The binder covered a largely hydrophobic surface of its target, where isoleucines and leucines from a helical region lay beside a short strand and a loop. The target was a transcriptional coactivator p15 (PC4) C-terminal domain-containing protein from unclassified Elusimicrobiota, possibly one domain of it, and the binder was a 122-residue nanobody.

Target sequence: MPNGRREMTQDVLLVLNKEETGKSQYILRVVSWNKQKPKLEKRAFWKKEGEDEMKMSKIVGLNSNDIKIIIEKQEDILKALTQ

Starting binder sequence: EVQLVESGGGLVQPGRSLTLSCAASGFTVSTSNMGWYRQAPGKQRELVALILDDITAYADSVKGRFTISRDNAKNSIYLQMNSLRPEDTALYYCAKIRDNDVSYIFGDYNYWGQGTQVTVSS

This is the structural model for those sequences.
């Protein structure tokens, strides 16, 4: 077996919205990190010069559209959070 | 210590109104993300209304009938419930949503009150 010792995995269970601005992308999603319990998050992603490192971006704040989406889709979010 | 105390529940006829109150201590409501949730028998807890910074938002089932507000002088939030329906029957919870982490809107780690029962029945 090759070295499959990646320290971090992500399973994206639901994408609720994407916002793109320049080289940045902001994604509202339900994701499981390292096979752990899924979490709702909004996270920034961007390309750095040295690419291919998964950019561990910070959690970012919600805007009014995000809040509207979260409430409108709470049943789908809850399904993704629990199964 | 964070405490949330809901009040204002009761038995009312369909079409009537109630105002729920949530008195907070141990933190400042004016700078906190807050929400009202409800849980009907045999159902999962659902989000009813949110107040995040200056933004309010409502579940589709209550939009136009319910209004969330802050009273900063009393360090409280309210839920004005108009045109109540039998399907609004539930235990209503006030919650402080943990700061700067959207993952807690549906998580178990929010600070919760004990709830106040609303029963809408003829």

Nothing was measured in a laboratory: all structures were computed, and each effect was judged from the predicted interface.

Initially, the binder's CDR2 and framework Leu47 lay along the helical stretch from target Ser64 to Gln74, while CDR3 spanned the helical region and the strand around target Leu40. Each mutant was built from, and compared with, the working design, meaning the best design up to that point.

The first mutant changed Leu52 to Val in CDR2, where the leucine rested against target Ile67. Predicted binding was improved, and the swap was kept. Valine held the same contact, so a shorter hydrophobic side chain may have fitted this spot more easily.

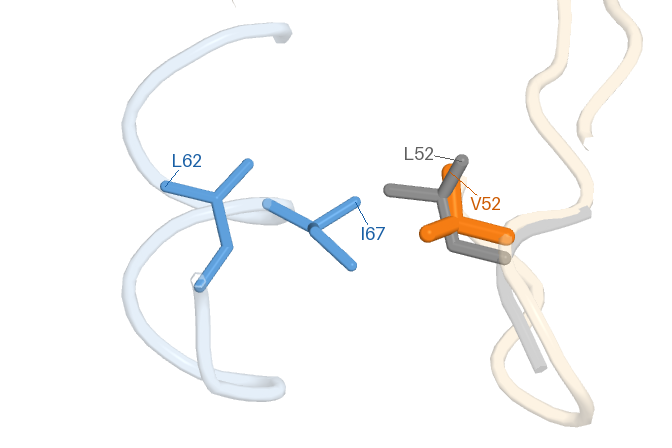
Leu52 to Val, with the old side chain in gray, the new one in orange, and target Leu62 and Ile67 in blue. These views use one predicted model apiece and draw its polar contacts as dashes; the text goes by what most predictions agree on, which may be fewer bonds.

In CDR3, Ser103 to Leu replaced a residue in light contact with target Lys39 and Leu40. This was predicted to weaken binding, and serine stayed. The mutant could not be placed reliably on the target, perhaps because leucine was too bulky so near the strand.

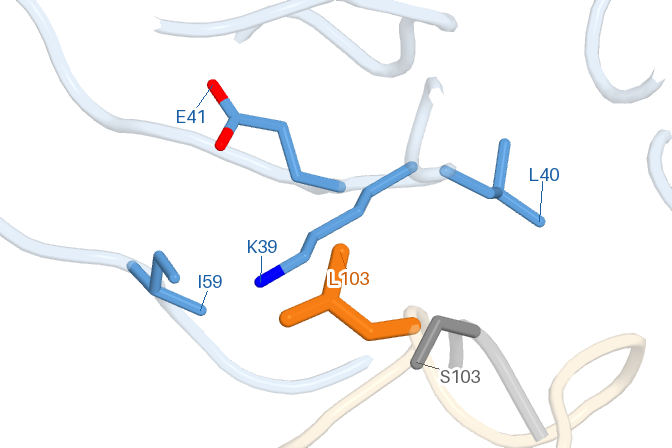
Ser103 to Leu beside target Lys39, Leu40, Glu41 and Ile59.

Tyr58 to Asp was paired with Phe106 to Asn. The tyrosine only grazed target Ile71, whereas the phenylalanine sat among target Leu40, Ile70, Gln74, Ile77, Leu78 and Leu81. The pair gave a predicted loss and was dropped. No dependable arrangement of the complex emerged. Taking the ring out of a hydrophobic patch was a plausible cause, but the swaps were not separated.

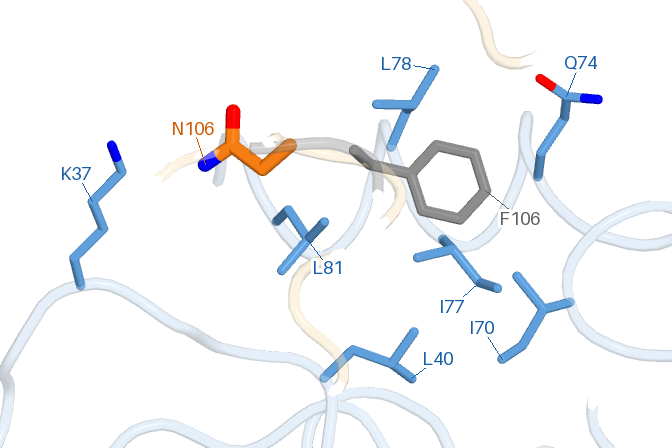
Phe106 to Asn with target Leu40, Ile70, Gln74, Ile77, Leu78 and Leu81.

Phe106 to Lys altered the binder residue in that same patch on its own. Predicted binding was greatly reduced, so phenylalanine remained. The binder's position became uncertain, consistent with the cost of burying a charge among aliphatic side chains.

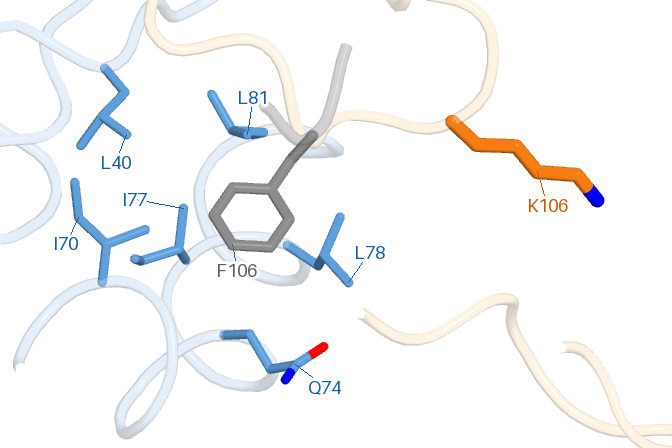
Phe106 to Lys, overlaid on the earlier design's pose, with target Leu40, Ile70, Gln74, Ile77, Leu78 and Leu81.

The next mutant combined Ile55 to Leu, at a contact with target Ser64 and Ile67, and Val102 to Ile, at a contact with target Leu40 and Leu62. A predicted gain brought both into the working design. Leu55 additionally reached target Asn63, Ile102 added target Glu41, and binder Ala57 settled against target Ile71. Fuller packing probably helped, although this mutant alone could not credit either swap.

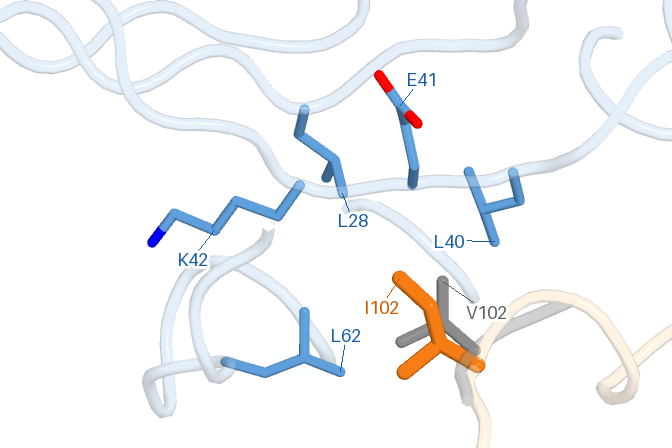
Val102 to Ile among target Leu28, Leu40, Glu41, Lys42 and Leu62.

Ala57 to Val enlarged a CDR2 residue lying against target Ile67, Lys68 and Ile71. The predicted loss was large, and the swap was discarded. The modelled complex was too uncertain to show new contacts, but a branched side chain probably lacked room against the helix.

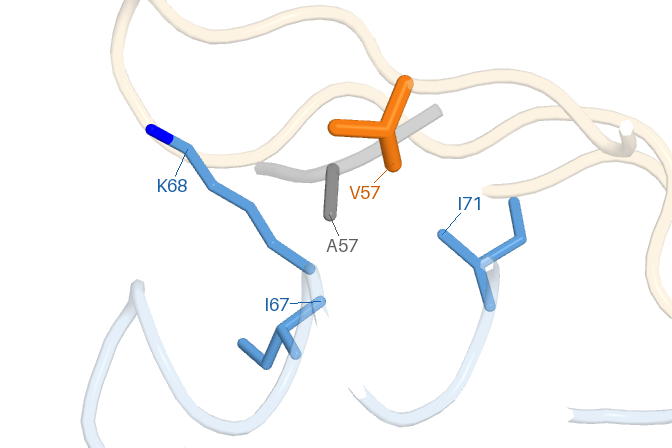
Ala57 to Val facing target Ile67, Lys68 and Ile71.

Leu55 to His put a polar ring where leucine met target Asn63, Ser64 and Ile67. Predicted binding was unchanged, and leucine was retained. Histidine touched the same residues, suggesting that this partly polar site did not require a purely hydrophobic partner.

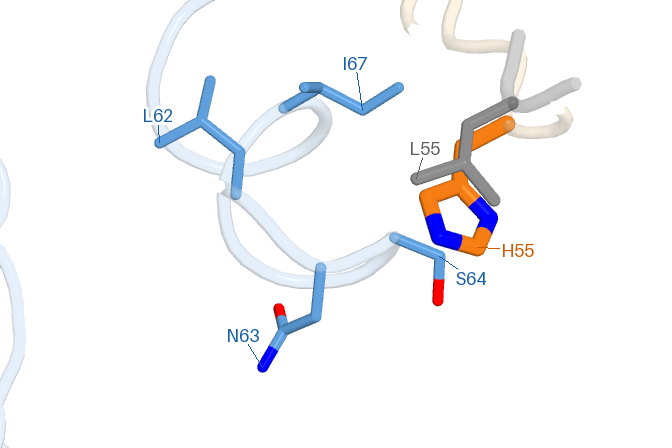
Leu55 to His near target Leu62, Asn63, Ser64 and Ile67.

Gly107 to Ser changed a CDR3 residue with no consistent target contact. The swap was predicted to strengthen binding and was carried forward. Serine made no lasting contact either, and binder Ala57 lost its packing against target Ile71. The contacts did not explain the gain, though serine may have restricted the loop's flexibility.

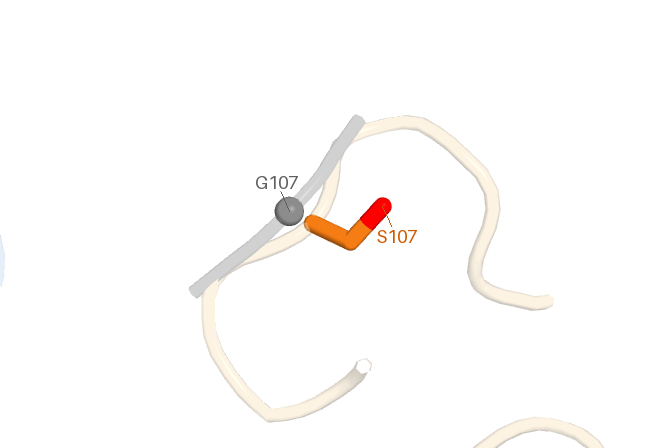
Gly107 to Ser, with no target residue near enough to draw.

Leu55 to Val shortened a side chain that now rested on target Asn63 and Ser64. Predicted binding was reduced, and the working design kept leucine. Valine met target Ser64 and Ile67 but not Asn63, so it may have been too short to reach the target's loop.

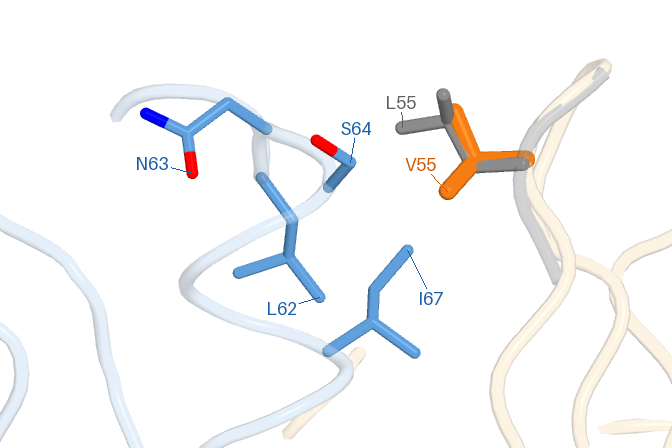
Leu55 to Val alongside target Leu62, Asn63, Ser64 and Ile67.

Ala57 to Gly and Ala59 to Leu were made together. Ala57 lay against target Ile67 and Lys68, while Ala59 only brushed target Ile71 and Gln74. Predicted binding was improved, and both swaps were adopted. Leu59 packed against target Ile71, Gly57 skimmed Ile67 and Ile71, and binder Leu55 lost its contact with target Ser64. The pair may have eased crowding at one point on the helix while covering more hydrophobic surface at another.

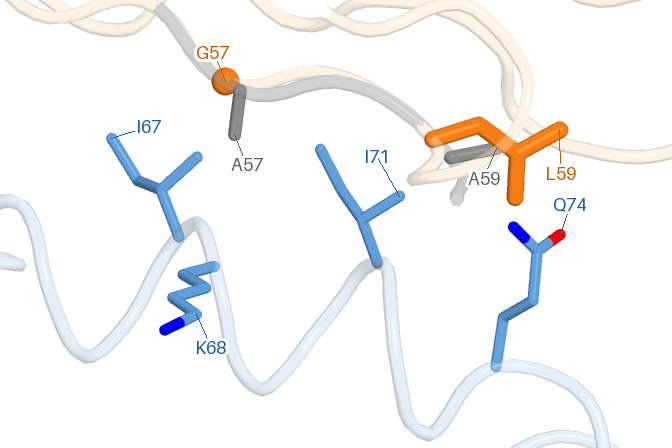
Ala57 to Gly and Ala59 to Leu with target Ile67, Lys68, Ile71 and Gln74.

Another mutant joined Gly57 to Ala with Tyr104 to Gly. The glycine lightly touched target Ile67 and Ile71, and the tyrosine had no stable target contact. A large predicted loss ruled the pair out. Yet Ala57 packed against target Ile67 and Lys68, and binder Leu55 regained target Ser64. Target Leu40 also gained a contact with binder Phe106 and a hydrogen bond from binder Ser103 to its backbone. Gly104 made no steady contact, and these changes left the loss unexplained. Glycine there may have loosened CDR3, but that swap was not isolated.

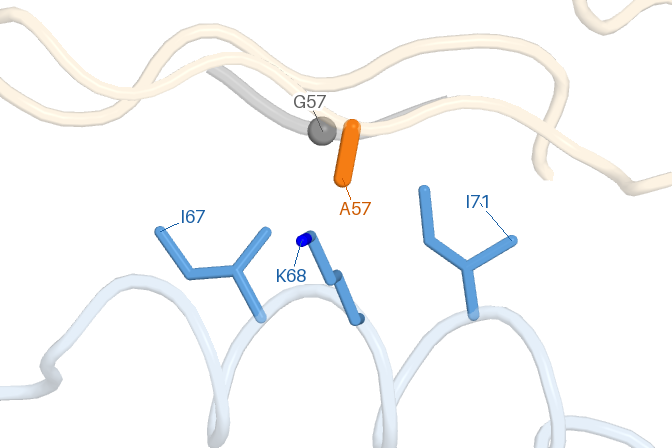
Gly57 to Ala opposite target Ile67, Lys68 and Ile71.

Phe106 to Leu exchanged the ring that contacted target Ile70, Gln74, Ile77, Leu78 and Leu81. This left predicted binding unchanged, and phenylalanine stayed. Leucine kept target Gln74, Ile77 and Leu78, while binder Ile102 lost target Leu40. Set beside the lysine mutant, this suggested that hydrophobic bulk mattered more here than aromaticity.

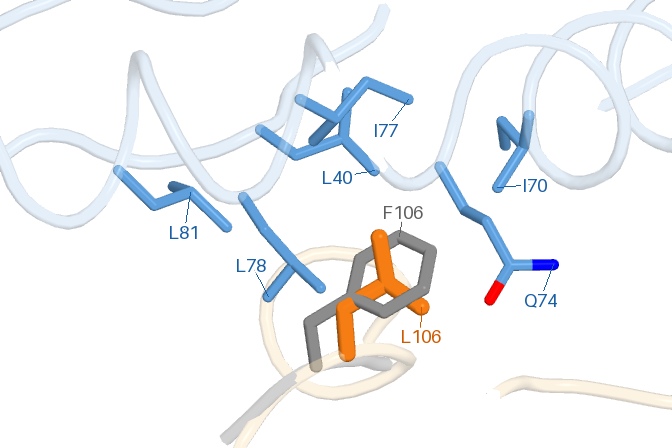
Phe106 to Leu among target Leu40, Ile70, Gln74, Ile77, Leu78 and Leu81.

Leu55 to Thr came with Ile102 to Asn. The leucine had touched target Asn63 and Ile67, and the isoleucine target Leu40, Glu41 and Leu62. Together they were predicted to weaken binding sharply, and neither was kept. Thr55 met target Ser64 and Ile67, while Asn102 held only target Leu62. Lost packing on the strand and the shorter reach of threonine could both have contributed.

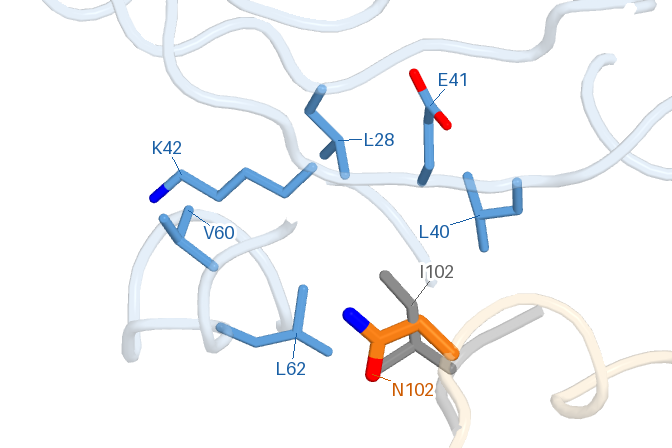
Ile102 to Asn with target Leu28, Leu40, Glu41, Lys42, Val60 and Leu62.

Ile102 to Leu moved the branch point of the side chain lying on target Leu40, Glu41 and Leu62. The result was a predicted loss, so isoleucine remained. Leucine kept those partners, but binder Phe106 lost target Leu78. Binder Ser103 traded target Lys39 for Leu81 and a hydrogen bond to the Leu40 backbone. Side-chain shape at position 102 therefore seemed to influence how the rest of CDR3 sat.

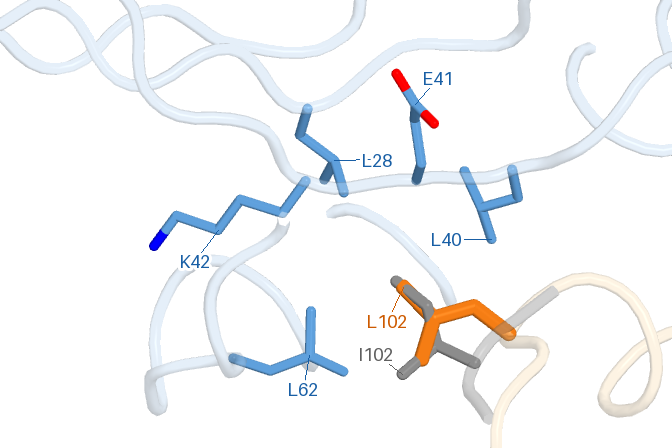
Ile102 to Leu beside target Leu28, Leu40, Glu41, Lys42 and Leu62.

Val52 to Lys was combined with Phe106 to Thr. The valine contacted target Leu62 and Ile67, and the phenylalanine the helical patch from target Ile70 to Leu81. Predicted binding was severely reduced, and the mutant was set aside. It had no reliable placement, probably because charged and polar groups now faced hydrophobic surfaces, though each swap's share was unknown.

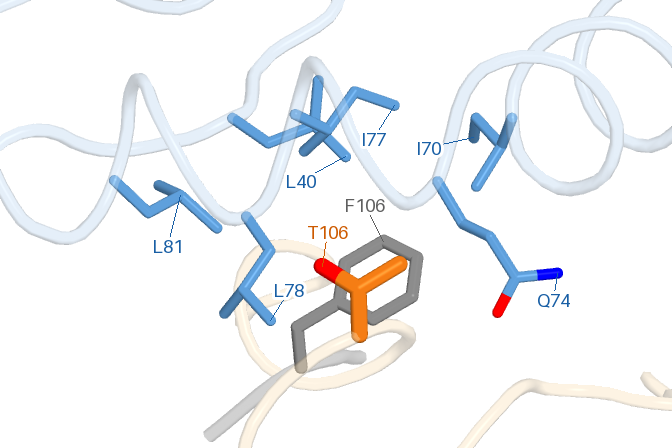
Phe106 to Thr near target Leu40, Ile70, Gln74, Ile77, Leu78 and Leu81.

Leu55 to Ile restored the starting residue where leucine touched target Asn63 and Ile67. There was no clear predicted gain or loss, and leucine stayed. Isoleucine reached both residues and target Ser64. This hinted that Ile102 had supplied the earlier joint gain, although the binder had since changed elsewhere.

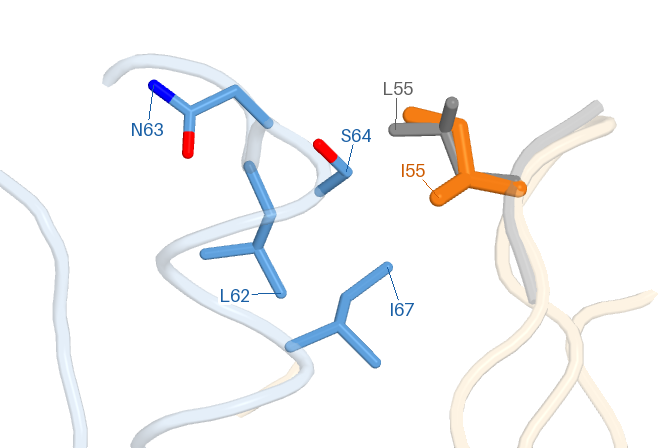
Leu55 to Ile with target Leu62, Asn63, Ser64 and Ile67.

Leu50 to Ile and Thr56 to Ser altered CDR2 residues near target Ile67, which the leucine packed against and the threonine grazed. Predicted binding was unchanged, and neither swap was adopted. Ile50 only brushed target Ile67 and Ile71, and Ser56 stayed in light contact with Ile67, suggesting some tolerance for conservative changes.

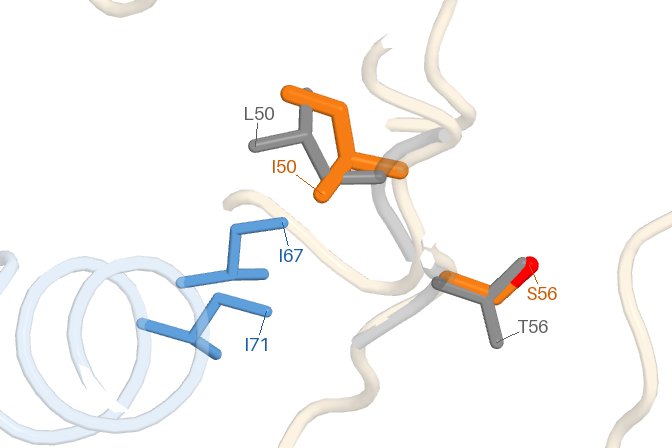
Leu50 to Ile and Thr56 to Ser beside target Ile67 and Ile71.

Tyr58 to Phe removed the hydroxyl from a residue in marginal contact with target Ile71. With predicted binding unchanged, tyrosine was retained. Phenylalanine made the same slight contact, so the hydroxyl appeared to contribute little.

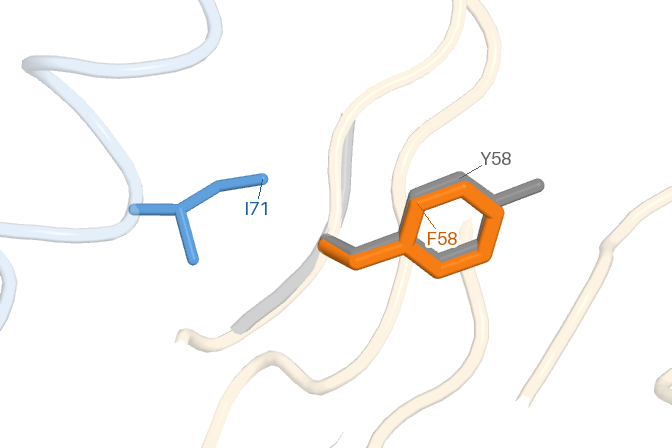
Tyr58 to Phe near target Ile71.

Thr56 to Phe placed a large ring where threonine skimmed target Ile67. It was predicted neither to strengthen nor to weaken binding and was not kept. Phenylalanine also barely reached Ile67, and binder Leu50 lost its packing there. The added bulk probably pointed away from the interface.

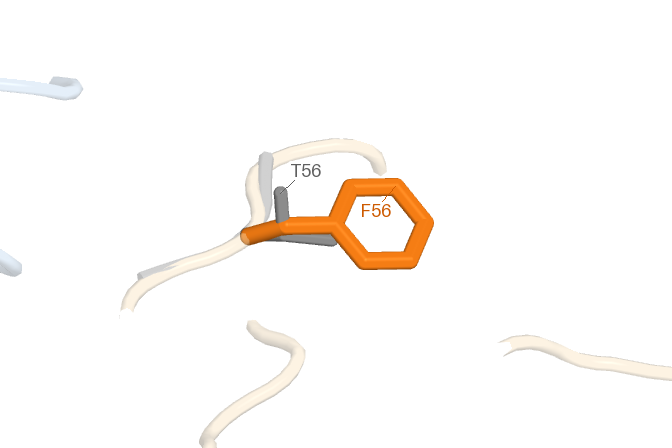
Thr56 to Phe, with no target residue close enough to be shown.

The best design overall carried Leu52 to Val, Ile55 to Leu, Ala57 to Gly, Ala59 to Leu, Val102 to Ile and Gly107 to Ser. Its predicted binding was greatly improved over the start, and its interface was modelled with confidence.

Final binder sequence: EVQLVESGGGLVQPGRSLTLSCAASGFTVSTSNMGWYRQAPGKQRELVALIVDDLTGYLDSVKGRFTISRDNAKNSIYLQMNSLRPEDTALYYCAKIRDNDISYIFSDYNYWGQGTQVTVSS

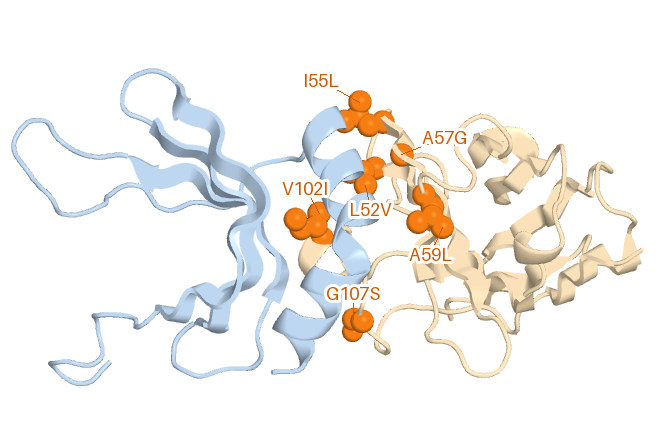
The final complex, with the target in pale blue, the binder in pale orange, and side chains that differ from the start as orange spheres.

Overall, the predictions favored a binder that met this target with closely fitted hydrophobic side chains. In CDR3, they favored phenylalanine or leucine at position 106 for the patch around target Ile77 and Leu78, and isoleucine at 102 for target Leu40, Glu41 and Leu62. Serine was preferred to leucine at 103 and to glycine at 107. Binder Ile105 on target Ile70 was never varied, nor was binder Leu47, which met target Ile71 and hydrogen-bonded through its backbone to Gln74.

In CDR2, the predictions favored a compact valine at 52 against target Leu62 and Ile67, and leucine, isoleucine or histidine at 55, each able to reach target Asn63. They also favored glycine at 57 paired with leucine at 59 over target Ile71, while positions 50, 56 and 58 tolerated conservative swaps. The changes to avoid, by prediction, were a charge at 106, valine at 55 or 57, and leucine at 102 or 103. Small polar residues at 55, 102 or 106, charges at 52 or 58, and glycine at 104 also accompanied predicted losses, though only in paired swaps.